How does a helical protein grip a surface where greasy side chains lie among charged loops? That is the problem posed by this site on a putative C2 domain-containing protein from Rosoideae. Its strands expose valine and leucine, while the neighboring loops carry proline, arginine and several acidic residues.

Target sequence: MAPRGVLDVSVIGGRNLKNPDKVGKVMVIVNYKDQEHRTQPVVCHGTDPEWNEQLLFTIADSVEDVRLRVHDGDYVTDEEVGHSSIPLNTLLESGYEAQIEAHPYDVSRGGDTYGEIIVALHFHPEPGHDKDQD

Starting minibinder, 94 residues: SRERERDMILFAIFFPLIAAEIRRYFRRARRRGRVDKREGRRAFARIVRNIFRLARRLGIRLSPALREELMRQGFHEQIRAELQEKQRERRAAQ

A model of the two together, with the target as the first chain:
């Protein structure tokens, strides 16, 4: 059974992020299937930027991973700090409202780890088909 | 296509009605200080069902695809409004 509802991807912050060749702003680009949302770029004064943004995605058919890319906010060079992939199978298996509390996910590039992104997930199931009882 | 254009027009008509009724519900519930997630979901389903029934009585047929899109976008807006309301409450408490 394919779950249907809204996925809240809360992008809380980074932890020990390496930006080896750049000083500037960082942002997180989050994809789920053909949906894409982005945080605002934030100035990274250290290794632990904070976004605290909630990005909403529609879940309507088969389940796929949520993909995150930590990106330099400098549009002159389109450089990626790293990426992460979060499987949703455990979150969505019941079909009921479920959440995963803030958890660090590795940021990877070229087989190496470049810190973590702290993400919380919350699935809000759509009110079943009783909305179309007629 | 004409069918796609018709669906766009009908979405523009019915989505604001769904959104307005949901906003009205949460405003009233907030004044009473009692809103839980299950009650909110039941209210959403009821509001949307009533609007679809009204459309049918007026001879307006909403295609299955349009009904699904209205439901998806309406529910998305409900969750967005709930999150925005939580943020306002958090700031007011500080």
């Amino acid at each position: 059974m394919a779950p249907r509802g809204v996925l809240d991807v809360s992008v809380i912050g980074g932890r020990n992020l390496k930006n080896p060749d750049k000083v500037g702003k960082v942002m997180v680009i989050v994809n789920y299937k053909d949906q894409e949302h982005r945080t605002q770029p934030v100035v990274c004064h250290g290794t632990d930027p904070e976004w605290n943004e909630q990005l909403l995605f529609t879940i309507a058919d088969s389940v796929e991973d949520v993909r995150l890319r930590v990106h330099d906010g400098d549009y002159v060079t389109d450089e990626e700090v790293g990426h992460s992939s979060i499987p949703l199978n455990t979150l969505l298996e019941s079909g009921y409202e479920a959440q995963i509390e803030a958890h660090p996910y590795d940021v990877s590039r070229g087989g190496d780890t470049y810190g973590e992104i702290i993400v919380a997930l919350h699935f809000h199931p759509e009110p079943g088909h009783d909305k179309d009882q007629d | 296509s004409r069918e796609r254009e018709r669906d766009m027009i009908l979405f523009a008509i019915f989505f604001p009605l769904i959104a307005a009724e949901i906003r009205r519900y949460f405003r009233r519930a907030r004044r009473r200080g009692r809103v839980d997630k299950r009650e909110g979901r039941r209210a959403f389903a009821r509001i949307v069902r009533n609007i679809f029934r009204l459309a049918r009585r007026l001879g307006i047929r909403l295609s299955p695809a349009l009904r699904e899109e209205l439901m998806r976008q309406g529910f998305h807006e409900q969750i967005r409004a709930e999150l925005q309301e939580k943020q306002r409450e958090r700031r007011a408490a500080q």

The binder's helix 3 lies across the target's strands, and helix 2 reaches the loops. All structures and outcomes here are computed, and none has been confirmed by experiment.

## Round 1: Arg38 and Ala81

With glutamate in place of Arg38 on helix 2 and leucine in place of Ala81 on helix 3, predicted binding is improved. Neither position holds a steady contact with the target before or after, so the interface offers no explanation, and neither mutation can be credited alone. Both enter the running best.

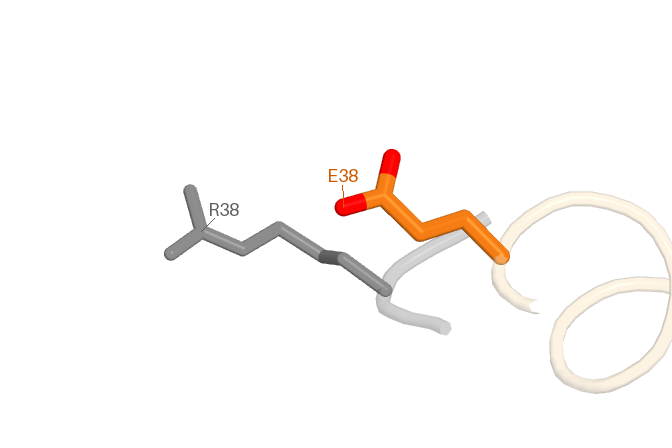
Glutamate in place of Arg38, with no target residue near enough to draw; close-ups show old side chains in gray, new ones in orange and target residues in blue. Here and below, any dashes link polar atoms that lie close in one sampled model; the description keeps to bonds found in a majority of the models.

## Round 2: Arg72

Glutamate in place of Arg72 on helix 3 is expected to give a stronger binder. The arginine sits near the target's Arg4, positive against positive. Glutamate forms a salt bridge with it and still touches target Thr58, while binder Met71 gains contact with target Glu126. Relief of repulsion is a likely reason, and the mutation is kept.

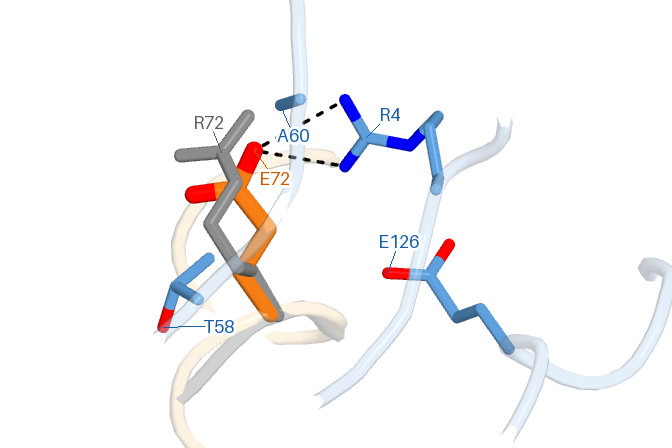
Glutamate in place of Arg72, beside target Arg4 and Thr58.

## Round 3: Phe52 and Phe75

Glutamates in place of Phe52 and Phe75 sharply reduce predicted binding. Phe52 on helix 2 touches target Gln133, while Phe75 on helix 3 nestles against target Gly5, Val6 and the stretch from His124 to Pro127. The variant cannot be placed reliably. Burying a charge in that patch is probably costly, though either mutation could contribute.

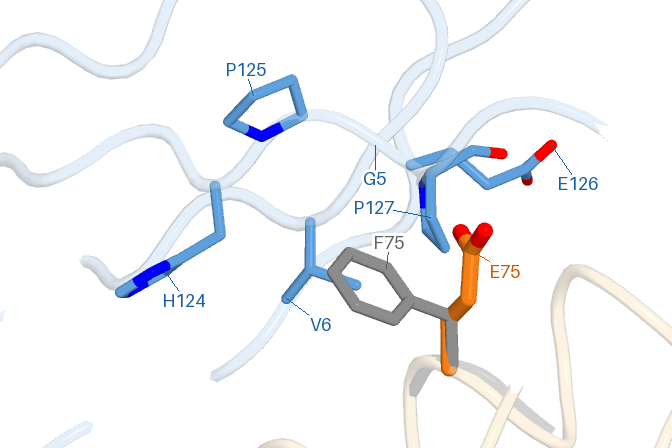
Glutamate in place of Phe75, overlaid on the earlier pose near target Val6 and His124 to Pro127.

## Round 4: Arg67 and Phe75

Serine in place of Arg67 and glutamine in place of Phe75, both on helix 3, are expected to make a much weaker binder. Serine loses the salt bridge to target Asp134. Glutamine touches target Val6 and hydrogen-bonds to the backbone of His124 and Pro125, but the ring's broad packing is gone and several other contacts lapse. The new hydrogen bonds apparently cannot cover the combined losses.

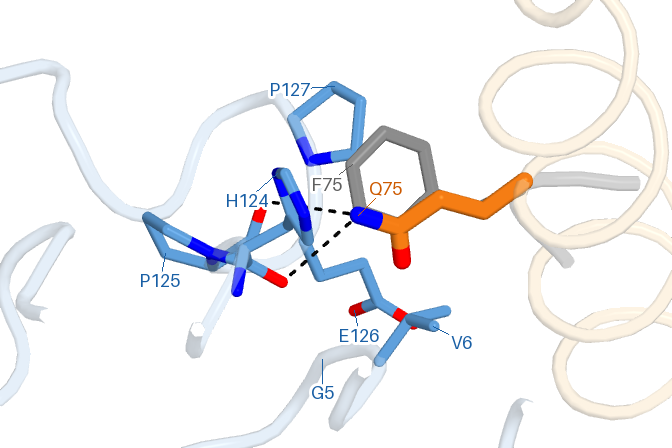
Glutamine in place of Phe75, with target Val6, His124 and Pro125.

## Round 5: Met71

Predicted binding falls steeply with asparagine in place of Met71 on helix 3. Methionine rests against target Glu126, and the variant has no dependable pose. A short polar amide probably cannot supply the packing of that long, flexible side chain.

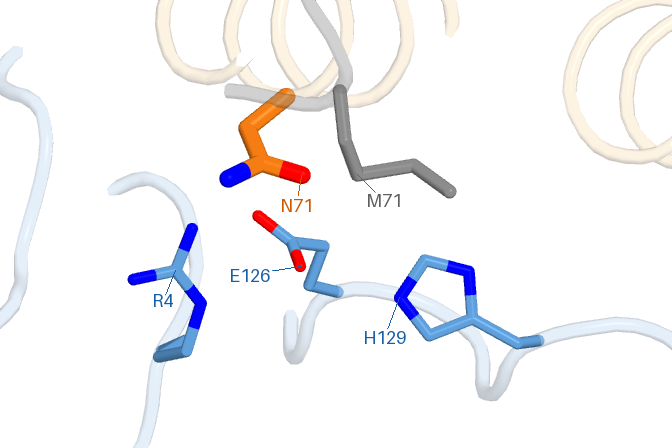
Asparagine in place of Met71, overlaid on the earlier pose near target Arg4, Glu126 and His129.

## Round 6: Phe44 and Phe75

With isoleucine in place of Phe44 on helix 2 and arginine in place of Phe75, predicted binding is greatly reduced. Both rings lean on target Pro127 in the running best, and no convincing complex emerges without them. Aromatic faces suit proline, which may explain the loss, although the two effects cannot be separated.

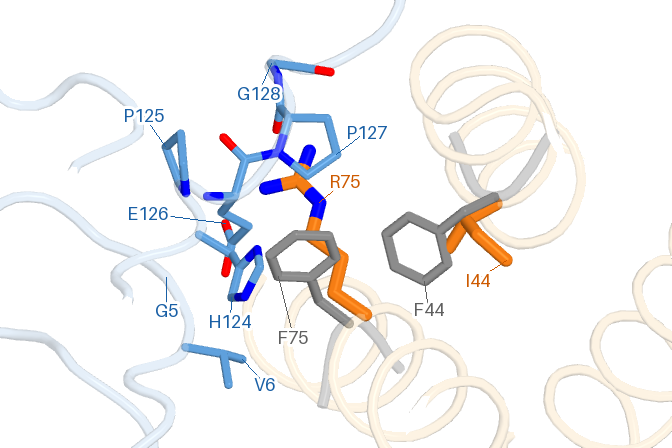
Isoleucine in place of Phe44 and arginine in place of Phe75, overlaid on the earlier pose near target Val6 and Pro127.

## Round 7: Glu68

Aspartate in place of Glu68 on helix 3 leaves predicted binding about the same. Glutamate only grazes target Arg4, whereas aspartate sits against it with a backbone hydrogen bond. Binder Arg41 meanwhile loses its salt bridge to target Glu97 and its packing against His124, perhaps offsetting the gain. Glu68 stays.

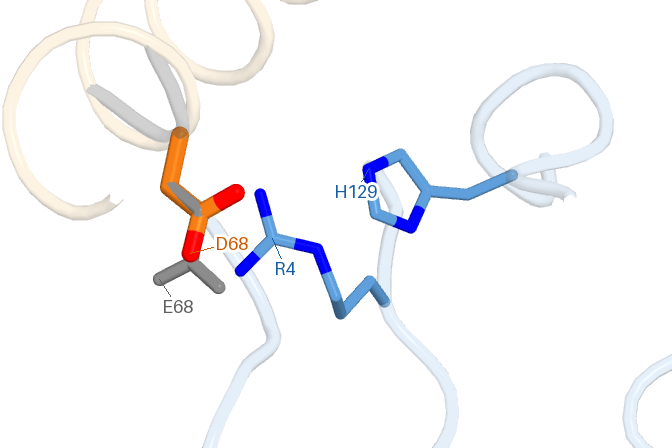
Aspartate in place of Glu68, beside target Arg4 and His129.

## Round 8: Glu72

Predicted binding is essentially unchanged by glutamine in place of Glu72. Glutamine still touches target Arg4 but gives up the salt bridge and the Thr58 contact. This suggests that round 2 owes more to removing arginine than to pairing charges. The running best keeps glutamate.

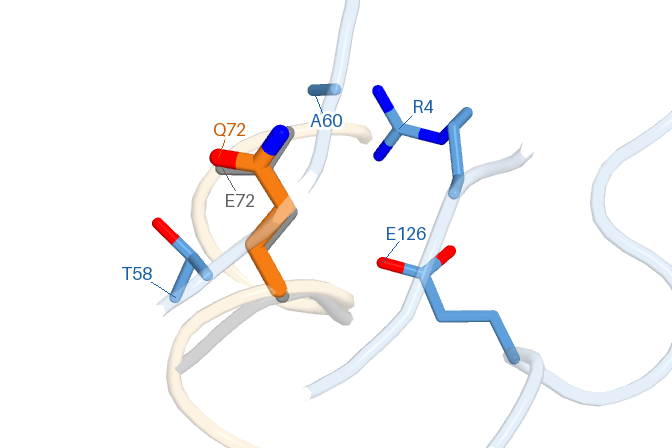
Glutamine in place of Glu72, near target Arg4 and Thr58.

## Round 9: Leu83

Isoleucine in place of Leu83 on helix 3 makes little difference to predicted binding. Both lie against target Gln54 and Leu56, so either hydrophobic shape seems to suit this strand. Leucine is retained.

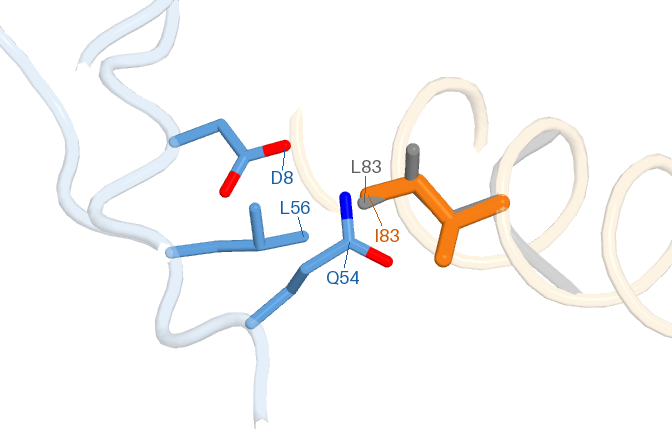
Isoleucine in place of Leu83, with target Asp8, Gln54 and Leu56.

## Round 10: Arg80

The design with tyrosine in place of Arg80 on helix 3 is expected to be a far weaker binder. Arginine contacts target Leu56, while the variant's placement is uncertain. A rigid ring may fit poorly here, but the contacts do not establish why.

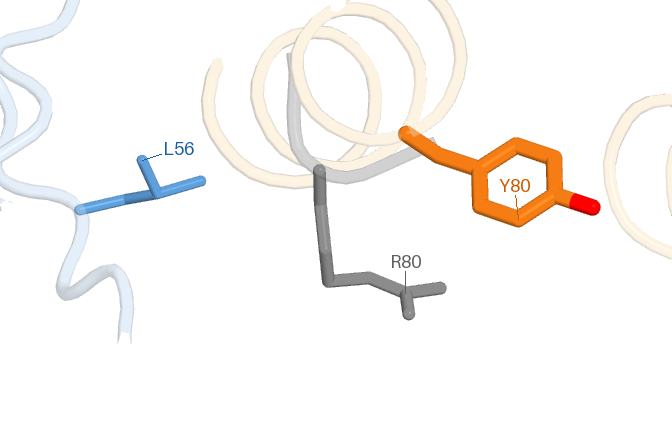
Tyrosine in place of Arg80, overlaid on the earlier pose by target Leu56.

## Round 11: Arg41

With asparagine in place of Arg41 on helix 2, predicted binding holds roughly steady. Arginine forms a salt bridge to target Glu97 and a hydrogen bond to His124, whereas asparagine touches Pro127. Binder Lys37 trades its own Glu97 salt bridge for packing and takes up a hydrogen bond to His124, possibly compensating. The mutation is not kept.

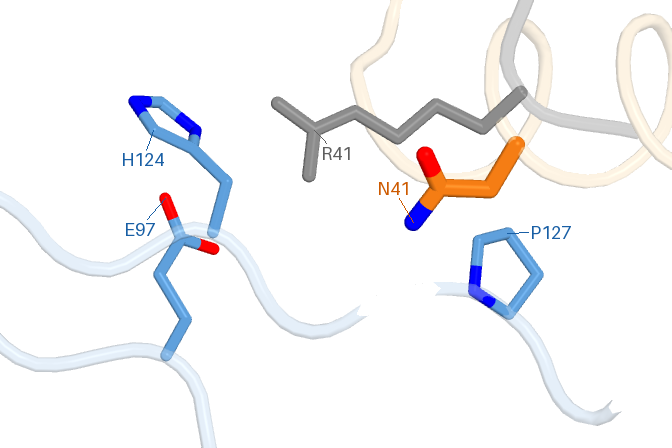
Asparagine in place of Arg41, among target Glu97, His124 and Pro127.

## Round 12: Arg80

Glutamate in place of Arg80 has no clear effect on predicted binding. The charge reverses and contact with target Leu56 nearly vanishes, so neither seems essential. Round 10 therefore probably reflects something tyrosine introduces. Arg80 remains.

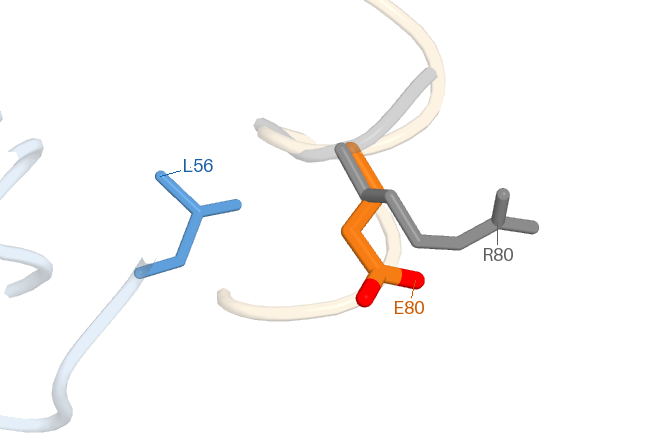
Glutamate in place of Arg80, beside target Leu56.

## Round 13: Leu83

Arginine in place of Leu83 reduces predicted binding severely. It forms a salt bridge with target Asp8, but leucine's packing against Gln54 and Leu56 disappears and the binder shifts. Since isoleucine is tolerated, hydrophobic cover appears to matter more here than an ion pair.

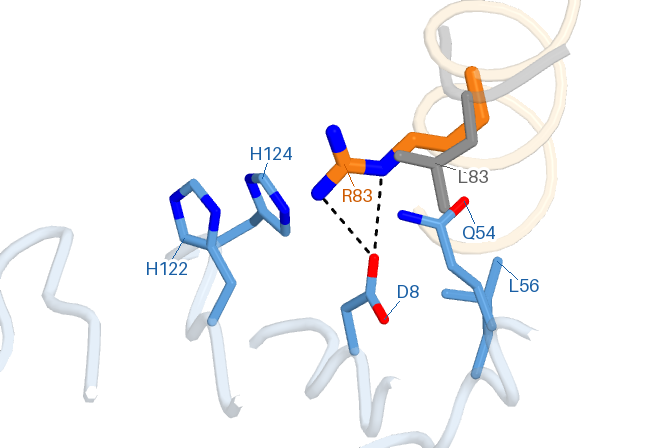
Arginine in place of Leu83, near target Asp8, Gln54 and Leu56.

## Round 14: Phe44

A much weaker binder is expected with aspartate in place of Phe44. The ring that covers target Pro127 is removed, and no trustworthy pose results. This single mutation shows that the position matters by itself, probably because a small, charged carboxylate is a poor partner for proline's nonpolar ring.

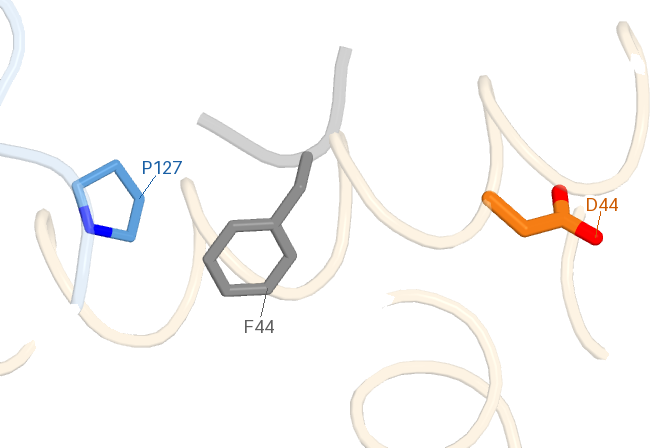
Aspartate in place of Phe44, overlaid on the earlier pose by target Pro127.

## Round 15: Glu72

Alanine in place of Glu72 improves predicted binding. The salt bridge goes, and alanine merely brushes target Arg4, Thr58 and Glu126. With arginine ranking lowest, glutamate and glutamine alike and alanine highest, a small neutral residue may fit most easily between these oppositely charged neighbors. Alanine also favors helices. It joins the running best.

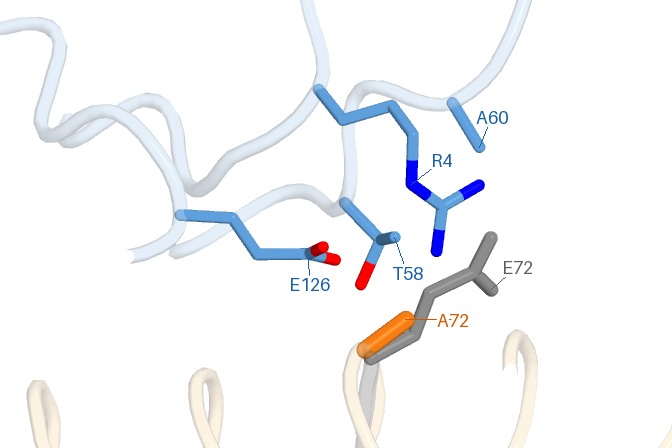
Alanine in place of Glu72, with target Arg4, Thr58 and Glu126.

## Round 16: Arg41

Predicted binding is reduced with phenylalanine in place of Arg41. The ring settles against target Glu126 and Pro127, abandoning arginine's polar links to Glu97 and His124. Given that asparagine is tolerated, this position seems to prefer a polar side chain, charged or not.

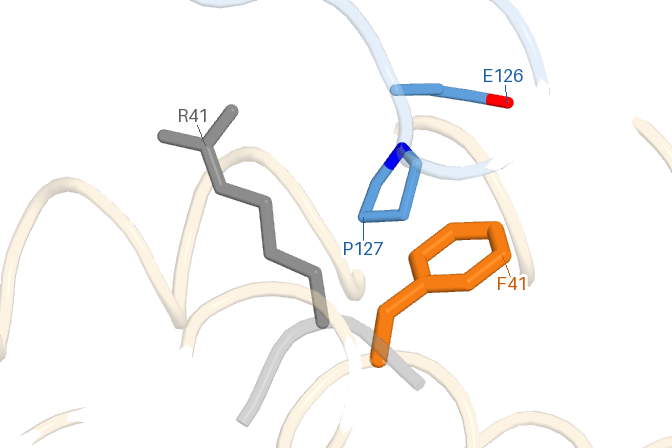
Phenylalanine in place of Arg41 near target Glu126 and Pro127, with the old binder overlaid on the new pose.

## Round 17: Arg67 and Phe75

Asparagine in place of Arg67, together with tryptophan in place of Phe75, cuts predicted binding drastically. The partner for target Asp134 is gone, a larger ring must fit between target Val6 and Pro127, and the complex cannot be modelled with confidence. Tryptophan may be too bulky, but losing Arg67 could also be responsible.

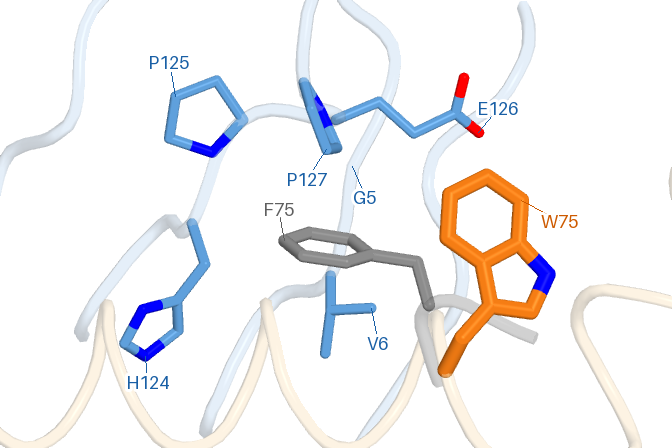
Tryptophan in place of Phe75, overlaid on the earlier pose near target Val6 and His124 to Pro127.

## What this target wants

The best design overall comes from round 15 and carries Glu38, Ala72 and Leu81. It is expected to be a much stronger binder than the start, and its interface is predicted with confidence.

Final sequence: SRERERDMILFAIFFPLIAAEIRRYFRRARRRGRVDKEEGRRAFARIVRNIFRLARRLGIRLSPALREELMAQGFHEQIRLELQEKQRERRAAQ

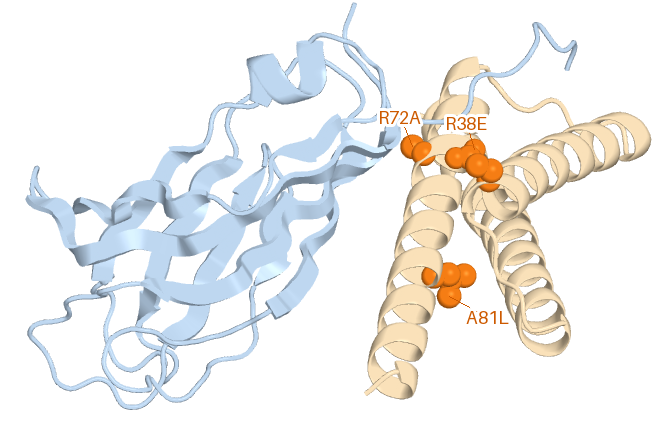
The final complex, with the target in pale blue, the binder in pale orange and side chains that differ from the start as orange spheres.

The predictions favor a hydrophobic center: binder Phe75 against target Gly5, Val6 and His124 to Pro127, flanked by Phe44 on target Pro127 and Met71 on target Glu126. Every replacement of Phe75 fares badly, though always alongside a second mutation. Binder Ile79, never varied, continues this surface over target Leu56, as does leucine or isoleucine at position 83.

Around that center, they favor a polar residue at binder position 41 and a small one at 72. Arg67 pairs with target Asp134, but its separate worth is untested. They disfavor charge at 44 or 83, a short polar side chain at 71, arginine at 72 beside the target's Arg4, and the aromatic rings tried at 41 and 80.